Student: How does a small helical binder grip a sheet that mixes exposed hydrophobic side chains with charged and polar ones? That is the problem posed by our target, a DUF1149 family protein.

The target sequence is: MDFEKQTPVTVQSFHYDLVDEGVAAKSEVNPGIRKLDVSGDDEHSEEEGSYYDVAVFFDVIPAPAEFEVSGAIHQIVQIKNYHGDGTDISNADWQLLSRPLVEYIETLTYEVTQVTFDKPVNLNFKAEF

The starting minibinder is: SLTFREVFARAAPYLETEEQRAALERYAETVDERLEPLENYKRFADFLREELGLSFEERPNVFMKIGQYFWPLFQ

This is the structural model for those sequences.
Amino acid sequence: MDFEKQTPVTVQSFHYDLVDEGVAAKSEVNPGIRKLDVSGDDEHSEEEGSYYDVAVFFDVIPAPAEFEVSGAIHQIVQIKNYHGDGTDISNADWQLLSRPLVEYIETLTYEVTQVTFDKPVNLNFKAEF
Amino acid sequence: SLTFREVFARAAPYLETEEQRAALERYAETVDERLEPLENYKRFADFLREELGLSFEERPNVFMKIGQYFWPLFQ
């Protein structure tokens, strides 16, 4: 799959919260996609592909449980030679689309934990995608 | 913008069994649409893992098809 980023990665929400010891670990990282209607926008021709809002929704408590990071992060892309609604995108192509978002979640968590937790934490999501 | 109940109805065909679809229907009866969307997402993600055994690491293809409907919940 070939795609072009139309916006930078954009945080819709990012929450960092301390959690009590004994809270169960979790790692929910869930991609989503929405086709954008660009009809009437001369700056966004669909001739080479349609436009999509690609998102990752996340709720992560690493083991051992010390904090939770959760939120939504997204980026608008043009997917070359593709005009579908996203239901037929392969797993490999989903991984390509979501990787910049997942890497940004890792970066944000690293920076926040570095200044709030006495040590940076790398969630290392790429082993799971 | 869709409600969580409408999202669940759209997600149901991607579940693997009738038992899972029935469990989703029962879960939908417990959803409080007045909660913040992120809180409802967290509860729904917990339900998928704990009750249905669905997670991205174990069932990536099925989970990504369901996940396509998470975005409208934040609109």

Tutor: It must cover nonpolar surface while leaving polar groups a partner or access to water. Every structure and outcome here is computed, and none is measured. Each step makes substitutions in the parent, the best binder so far, and is judged against it.

Student: Binder Phe70 and Phe74 both rest on target Phe57, and Phe70 also meets target Asn30. Briefly, p.Phe70Tyr/p.Phe74Ala and binding?

Tutor: Predicted binding is greatly impaired, and no reliable bound arrangement emerges. Removing a ring may uncover Phe57, or the added hydroxyl may fit badly; the two cannot be separated.

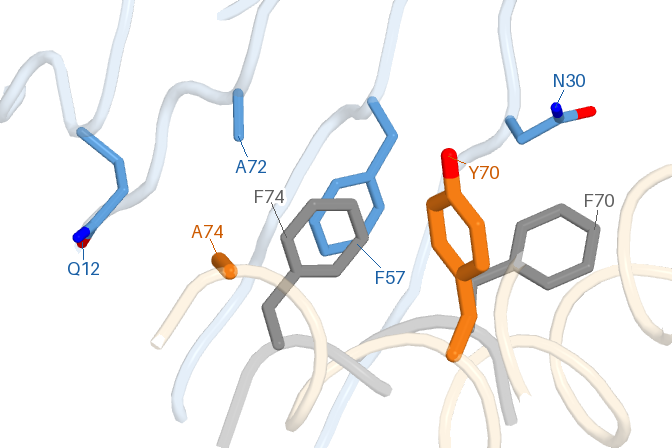
The p.Phe70Tyr/p.Phe74Ala sites near target Asn30 and Phe57, with old side chains gray, new ones orange and target residues blue. In every panel, a dashed line is a polar contact in that particular model; the text follows the consensus of the predictions, so the two can differ.

Student: Phe56, in a binder loop, lies against target Pro31 and Phe129. Does p.Phe56Ser enhance binding?

Tutor: Yes, modelled binding improves greatly, and this becomes the parent. Ser56 hydrogen-bonds to target Asn30 and the Val29 backbone, while binder Phe63 gains contact with Pro31. Shedding the ring probably lets the loop settle against this strand.

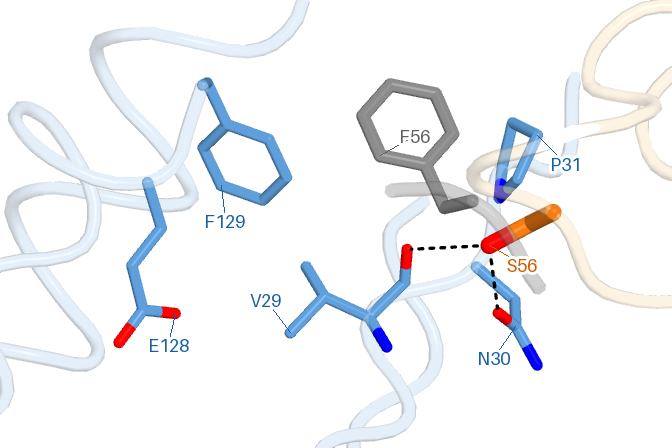
The p.Phe56Ser site beside target Val29, Asn30, Pro31 and Phe129.

Student: In binder helix 4, Met64 touches target Pro31 and Trp94, and Pro72 touches target Arg34. How does p.Met64Asp/p.Pro72Tyr affect affinity?

Tutor: Predicted affinity falls sharply, and the binder shifts. Asp64 loses Trp94, while Tyr72 keeps Arg34 and hydrogen-bonds to the target's Asp85 backbone. A carboxylate on a nonpolar patch is plausibly costly, though either substitution could be responsible.

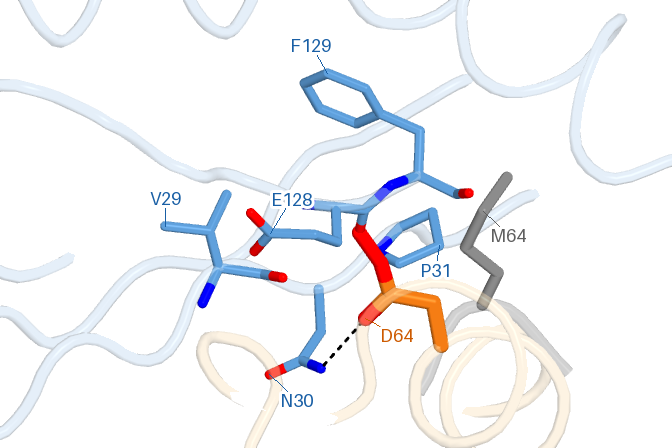
The p.Met64Asp site near target Asn30 and Pro31, with the old binder laid onto the new pose.

Student: Binder Leu38, in helix 3, sits on target His15, Ser70 and Gly71; binder Gly67 grazes target Pro31, Gly32 and Phe57. Would you expect p.Leu38Phe/p.Gly67Tyr to destabilise the complex?

Tutor: Yes, strong destabilisation is expected. Phe38 keeps leucine's partners and Tyr67 reaches target Asn30 and Phe57, but binder Lys42 loses its hydrogen bond to Ser70. The added bulk may disturb a close fit.

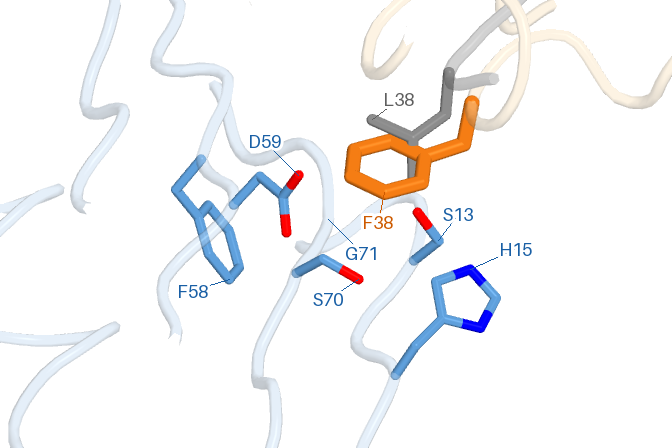
The p.Leu38Phe site beside target His15, Ser70 and Gly71.

Student: Besides bonding to target Ser70, binder Lys42 lies along target Asp59 and forms a salt bridge with Glu68. In which direction does p.Lys42Tyr push binding?

Tutor: Steeply downward, in the prediction. Tyr42 hydrogen-bonds to the target backbone at Phe58 and Gly71, but the salt bridge goes and binder Leu38 changes partners. This acidic corner seems to want a positive charge.

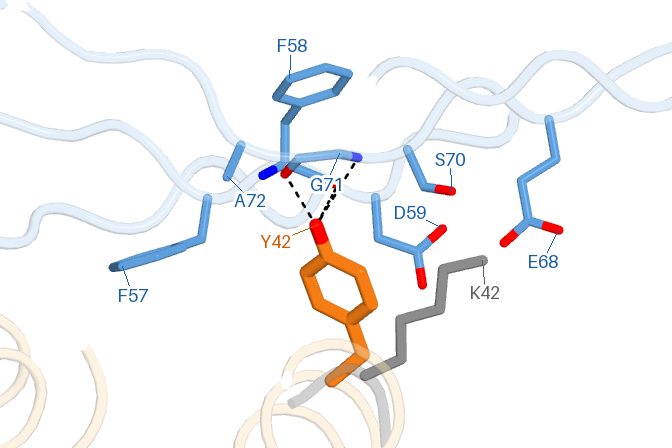
The p.Lys42Tyr site among target Phe58, Asp59, Glu68 and Gly71.

Student: Binder Ser56 bonds to target Val29 and Asn30. Does p.Ser56Tyr reduce affinity?

Tutor: Yes, computed affinity drops a long way. Tyr56 trades those bonds for contact with target Pro31 and Trp94, including a hydrogen bond to the latter. As with phenylalanine, a ring here appears to hinder seating.

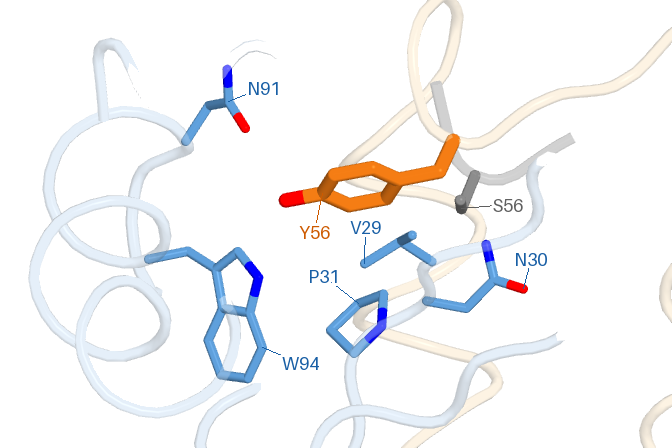
The p.Ser56Tyr site near target Val29, Asn30, Pro31 and Trp94.

Student: Arg49, in binder helix 3, forms a salt bridge with target Glu28. Briefly, p.Arg49Lys and binding?

Tutor: It severely impairs predicted binding. Lys49 keeps the bridge, so the contacts do not explain the loss. Arginine's longer reach and broader charged group may matter.

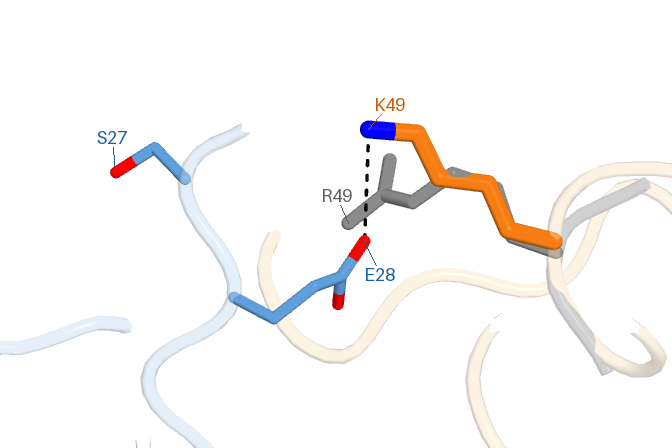
The p.Arg49Lys site beside target Ser27 and Glu28.

Student: Binder Leu38 covers target His15, Ser70 and Gly71, and binder Pro72 meets target Arg34. Does p.Leu38Tyr/p.Pro72Gln enhance binding?

Tutor: No, modelled binding is much reduced, with no dependable placement to inspect. Tyrosine may be too large for leucine's spot, but glutamine could contribute too.

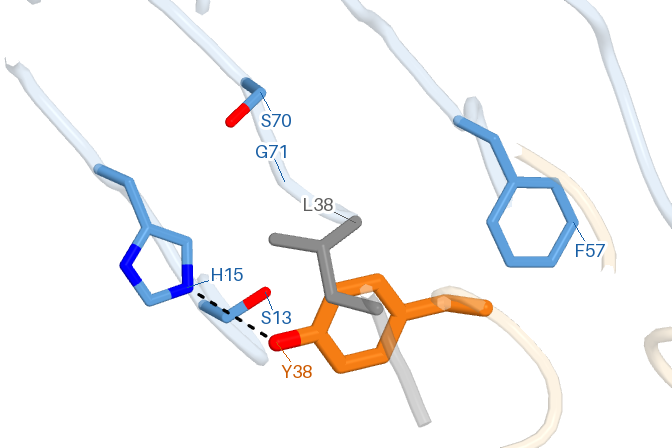
The p.Leu38Tyr site with target His15, Ser70 and Gly71.

Student: Trp71, in binder helix 4, spans target Gln12, Ala55, Phe57, Ala72 and His74 and hydrogen-bonds to Asp53. What does p.Trp71Lys do to affinity?

Tutor: Predicted affinity decreases, though less drastically than in the earlier losses. Lys71 forms a salt bridge with Asp53 and still touches Phe57. The charge pair probably compensates only partly for the broad ring.

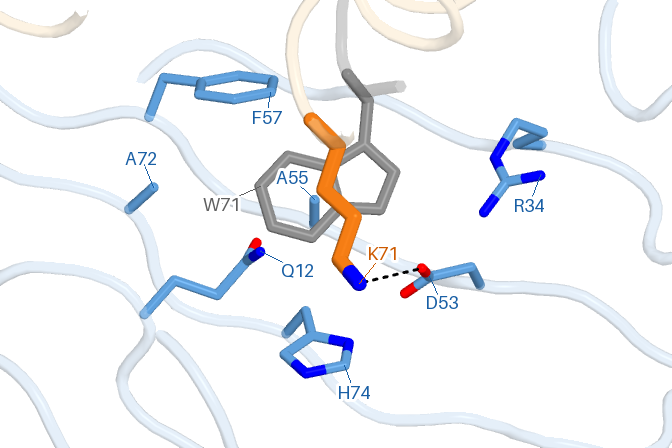
The p.Trp71Lys site among target Asp53, Ala55, Phe57 and His74.

Student: Binder Lys42 engages target Asp59, Glu68 and Ser70. Would p.Lys42Met destabilise the complex?

Tutor: Yes, the modelled complex is far less stable. Met42 lies against target Phe57, Phe58 and Asp59, without the salt bridge or hydrogen bond. Methionine is similarly slender, so lysine's charged tip is probably what counts.

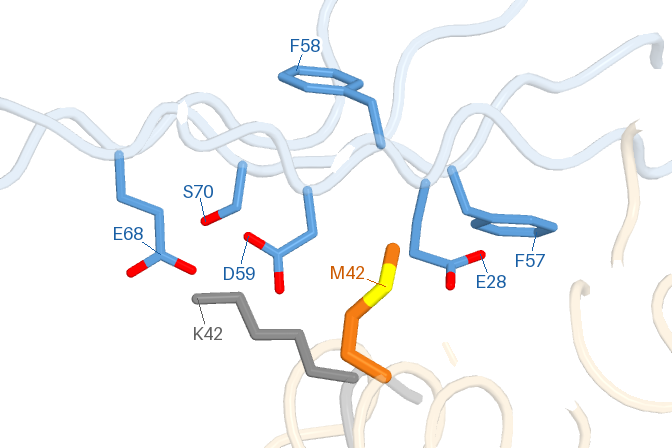
The p.Lys42Met site near target Phe57, Asp59, Glu68 and Ser70.

Student: Binder Met64 touches target Pro31 and Trp94, while binder Trp71 covers the patch around target Asp53. Which way does p.Met64Val/p.Trp71Glu push binding?

Tutor: Far downward, as computed. Val64 keeps its partners and adds target Ile33. Glu71 pairs with target Arg34 and hydrogen-bonds to His74, but sits near the negative Asp53. Repulsion and lost ring contact are plausible causes, although valine is not cleared.

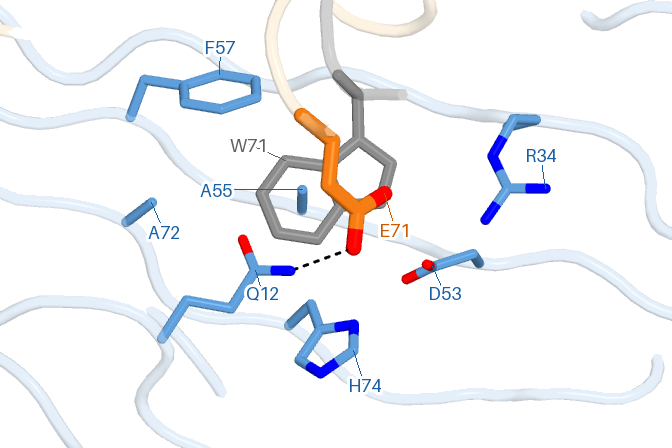
The p.Trp71Glu site among target Arg34, Asp53 and His74.

Student: Binder Lys65 touches target Thr87, and binder Leu38 sits on target His15, Ser70 and Gly71. Does p.Leu38Phe/p.Lys65Arg reduce affinity?

Tutor: Yes, a large decrease is predicted. Arg65 adds a hydrogen bond to Thr87, but Phe38 misses His15, and binder Lys42 again loses Ser70. That repetition casts suspicion on phenylalanine without isolating it.

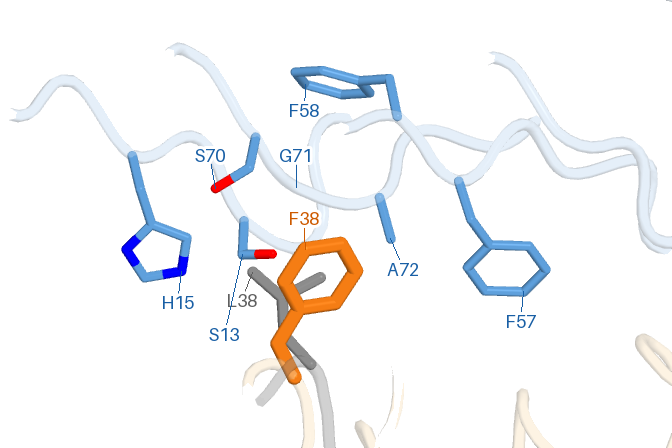
The p.Leu38Phe site near target His15, Phe57, Ser70 and Gly71.

Student: Binder Met64 leans on target Pro31 and Trp94, and binder Gly67 skims target Pro31, Gly32 and Phe57. Briefly, p.Met64Tyr/p.Gly67Leu and binding?

Tutor: Predicted binding suffers heavily, and the binder finds no convincing position. Enlarging side chains on neighbouring turns may hold helix 4 off the sheet.

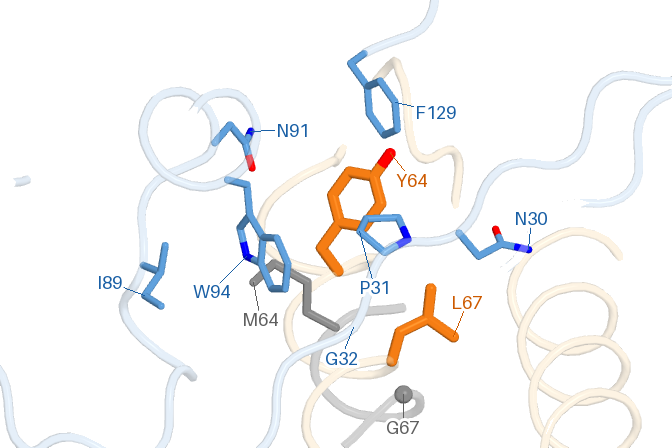
The p.Met64Tyr/p.Gly67Leu sites with target Pro31, Gly32 and Trp94.

Student: Take the same lightly touching Gly67 together with binder Trp71, which lies over target Asp53, Ala55 and Phe57. Does p.Gly67Leu/p.Trp71Asp enhance binding?

Tutor: No, expected binding is far weaker, and the geometry is too uncertain to read. Leucine may crowd the sheet, while aspartate gives up the ring and may repel Asp53.

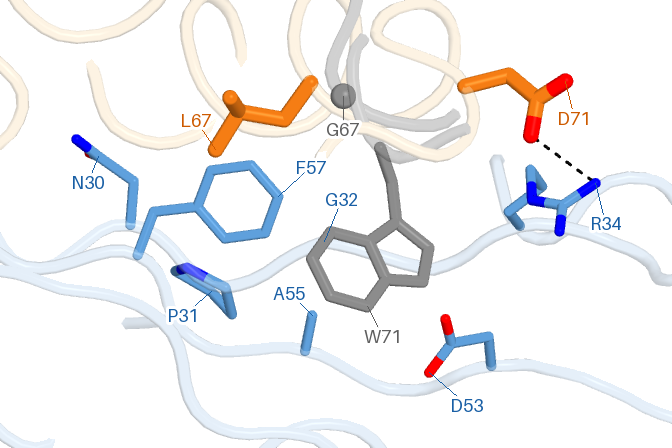
The p.Gly67Leu/p.Trp71Asp sites with target Gly32, Asp53 and Phe57.

Student: Binder Ala45 brushes target Glu28 and Asn30, and binder Ser56 bonds to target Val29 and Asn30. How does p.Ala45Ser/p.Ser56Glu affect affinity?

Tutor: Predicted affinity increases greatly, making this the parent. Ser45 rests against Glu28, while Glu56 has no persistent target contact. Binder Tyr41 gains contact with target Asn30 and Phe58 and a hydrogen bond to the Phe57 backbone. Helix 3 may sit better, though neither substitution can take sole credit. The Ser56 bonds are evidently dispensable here.

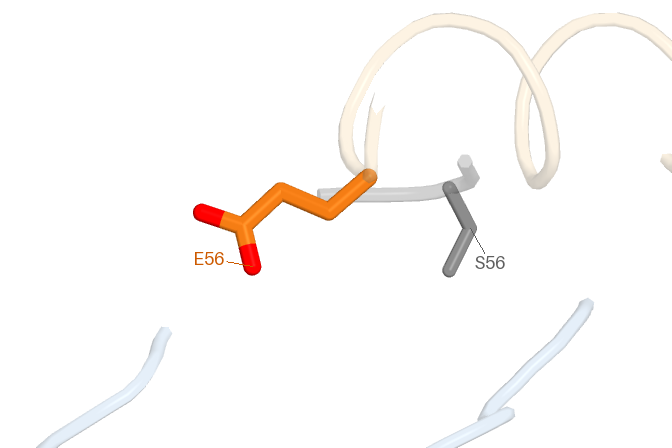
The p.Ser56Glu site, with the old binder laid onto the new pose and no target residue close enough to draw.

Student: Binder Lys42 still engages target Asp59, Glu68 and Ser70, and binder Phe74 touches target Phe57. Would p.Lys42Gln/p.Phe74Asp destabilise the complex?

Tutor: Yes, severely, in the model. The binder shifts, Gln42 only grazes target Phe58 and Gly71, and Asp74 pairs with target Arg34. The new salt bridge apparently cannot replace both the old one and the aromatic contact.

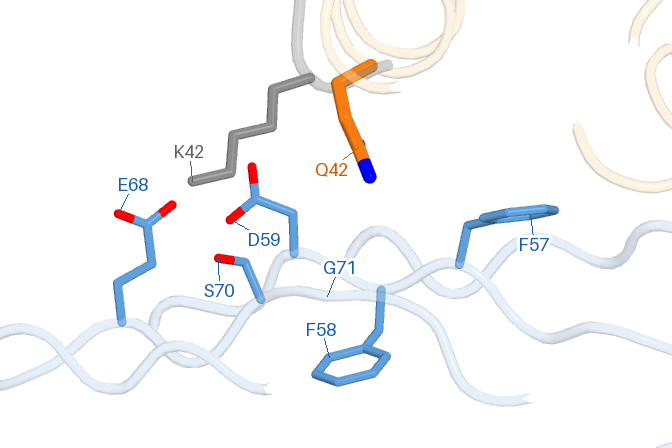
The p.Lys42Gln site near target Phe58, Asp59, Glu68 and Gly71.

Student: Ala28, in binder helix 2, has no lasting target contact, and binder Pro60 lightly meets target Val29, Asn30 and Pro31. Which way does p.Ala28Val/p.Pro60Ser push binding?

Tutor: Predicted binding stays about level, so the parent is kept. Val28 remains unengaged, and Ser60 just brushes target Asn30, Pro31 and Trp94. Both positions seem peripheral.

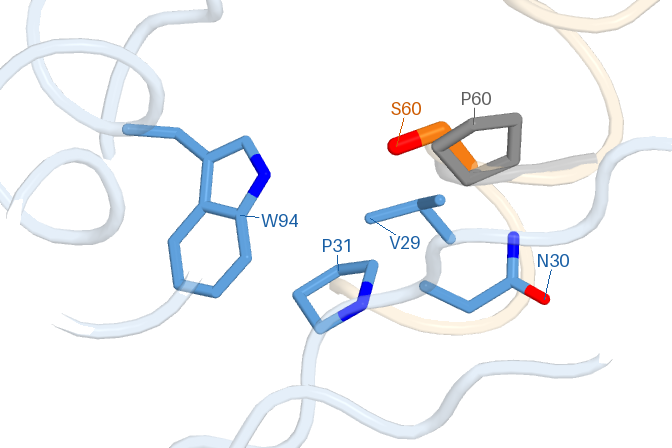
The p.Pro60Ser site near target Val29, Asn30, Pro31 and Trp94.

Student: Binder Leu38 rests on target His15, Ser70 and Gly71, while binder Arg49 touches target Lys26 and pairs with Glu28. Does p.Leu38Pro/p.Arg49Leu reduce affinity?

Tutor: Yes, computed affinity plunges, and no trustworthy complex emerges. Proline may distort helix 3, and leucine cannot form a salt bridge; either could be responsible.

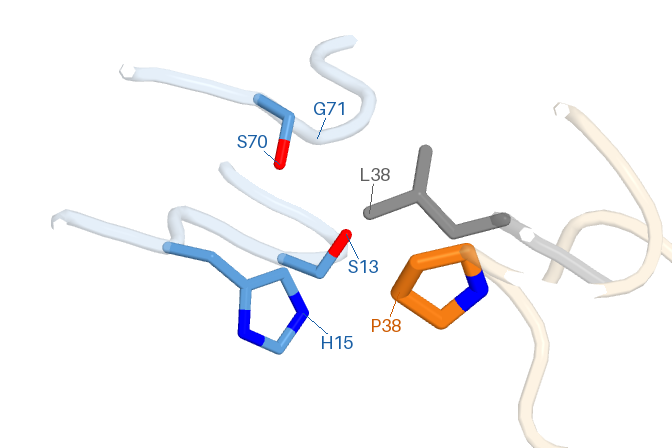
The p.Leu38Pro site with target Ser13, His15, Ser70 and Gly71.

Student: Which design is best overall?

Tutor: The one carrying p.Ala45Ser/p.Phe56Glu relative to the start. It is predicted to bind far better, with a confidently modelled interface.

Its sequence is: SLTFREVFARAAPYLETEEQRAALERYAETVDERLEPLENYKRFSDFLREELGLSEEERPNVFMKIGQYFWPLFQ

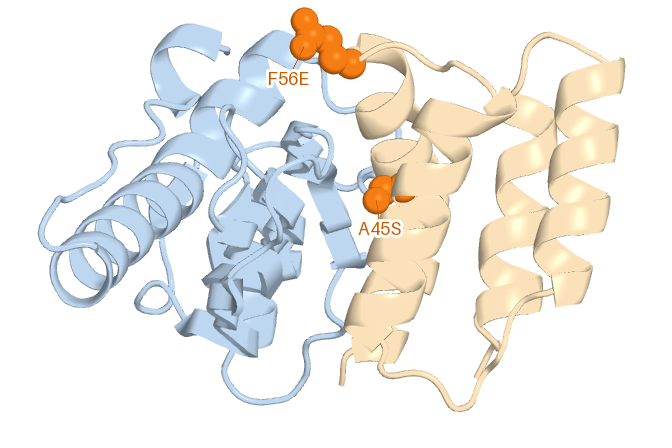
The final complex, with the target pale blue, the binder pale orange and the substituted Ser45 and Glu56 side chains as orange spheres.

Student: What does this target want from a binder?

Tutor: The predictions favor two helices laid against the sheet. On binder helix 3, they favor leucine at 38, Tyr41 against target Asn30 and Phe57, lysine at 42 for target Glu68, and arginine at 49 for target Glu28. On helix 4, they favor Trp71 for its broad surface and hydrogen bond to target Asp53. The best binder also keeps Met64 by target Pro31 and Trp94, a tiny Gly67, and Phe70 and Phe74 on target Phe57, although these, like Leu38, are altered only in paired substitutions.

They favor a polar, nonaromatic residue at binder position 56, best of all glutamate together with Ser45. They disfavor rings at 56, neutral residues at 42 and lysine at 49 or 71. Less certainly, they disfavor extra bulk at 38 or 67 and acids at 64, 71 or 74.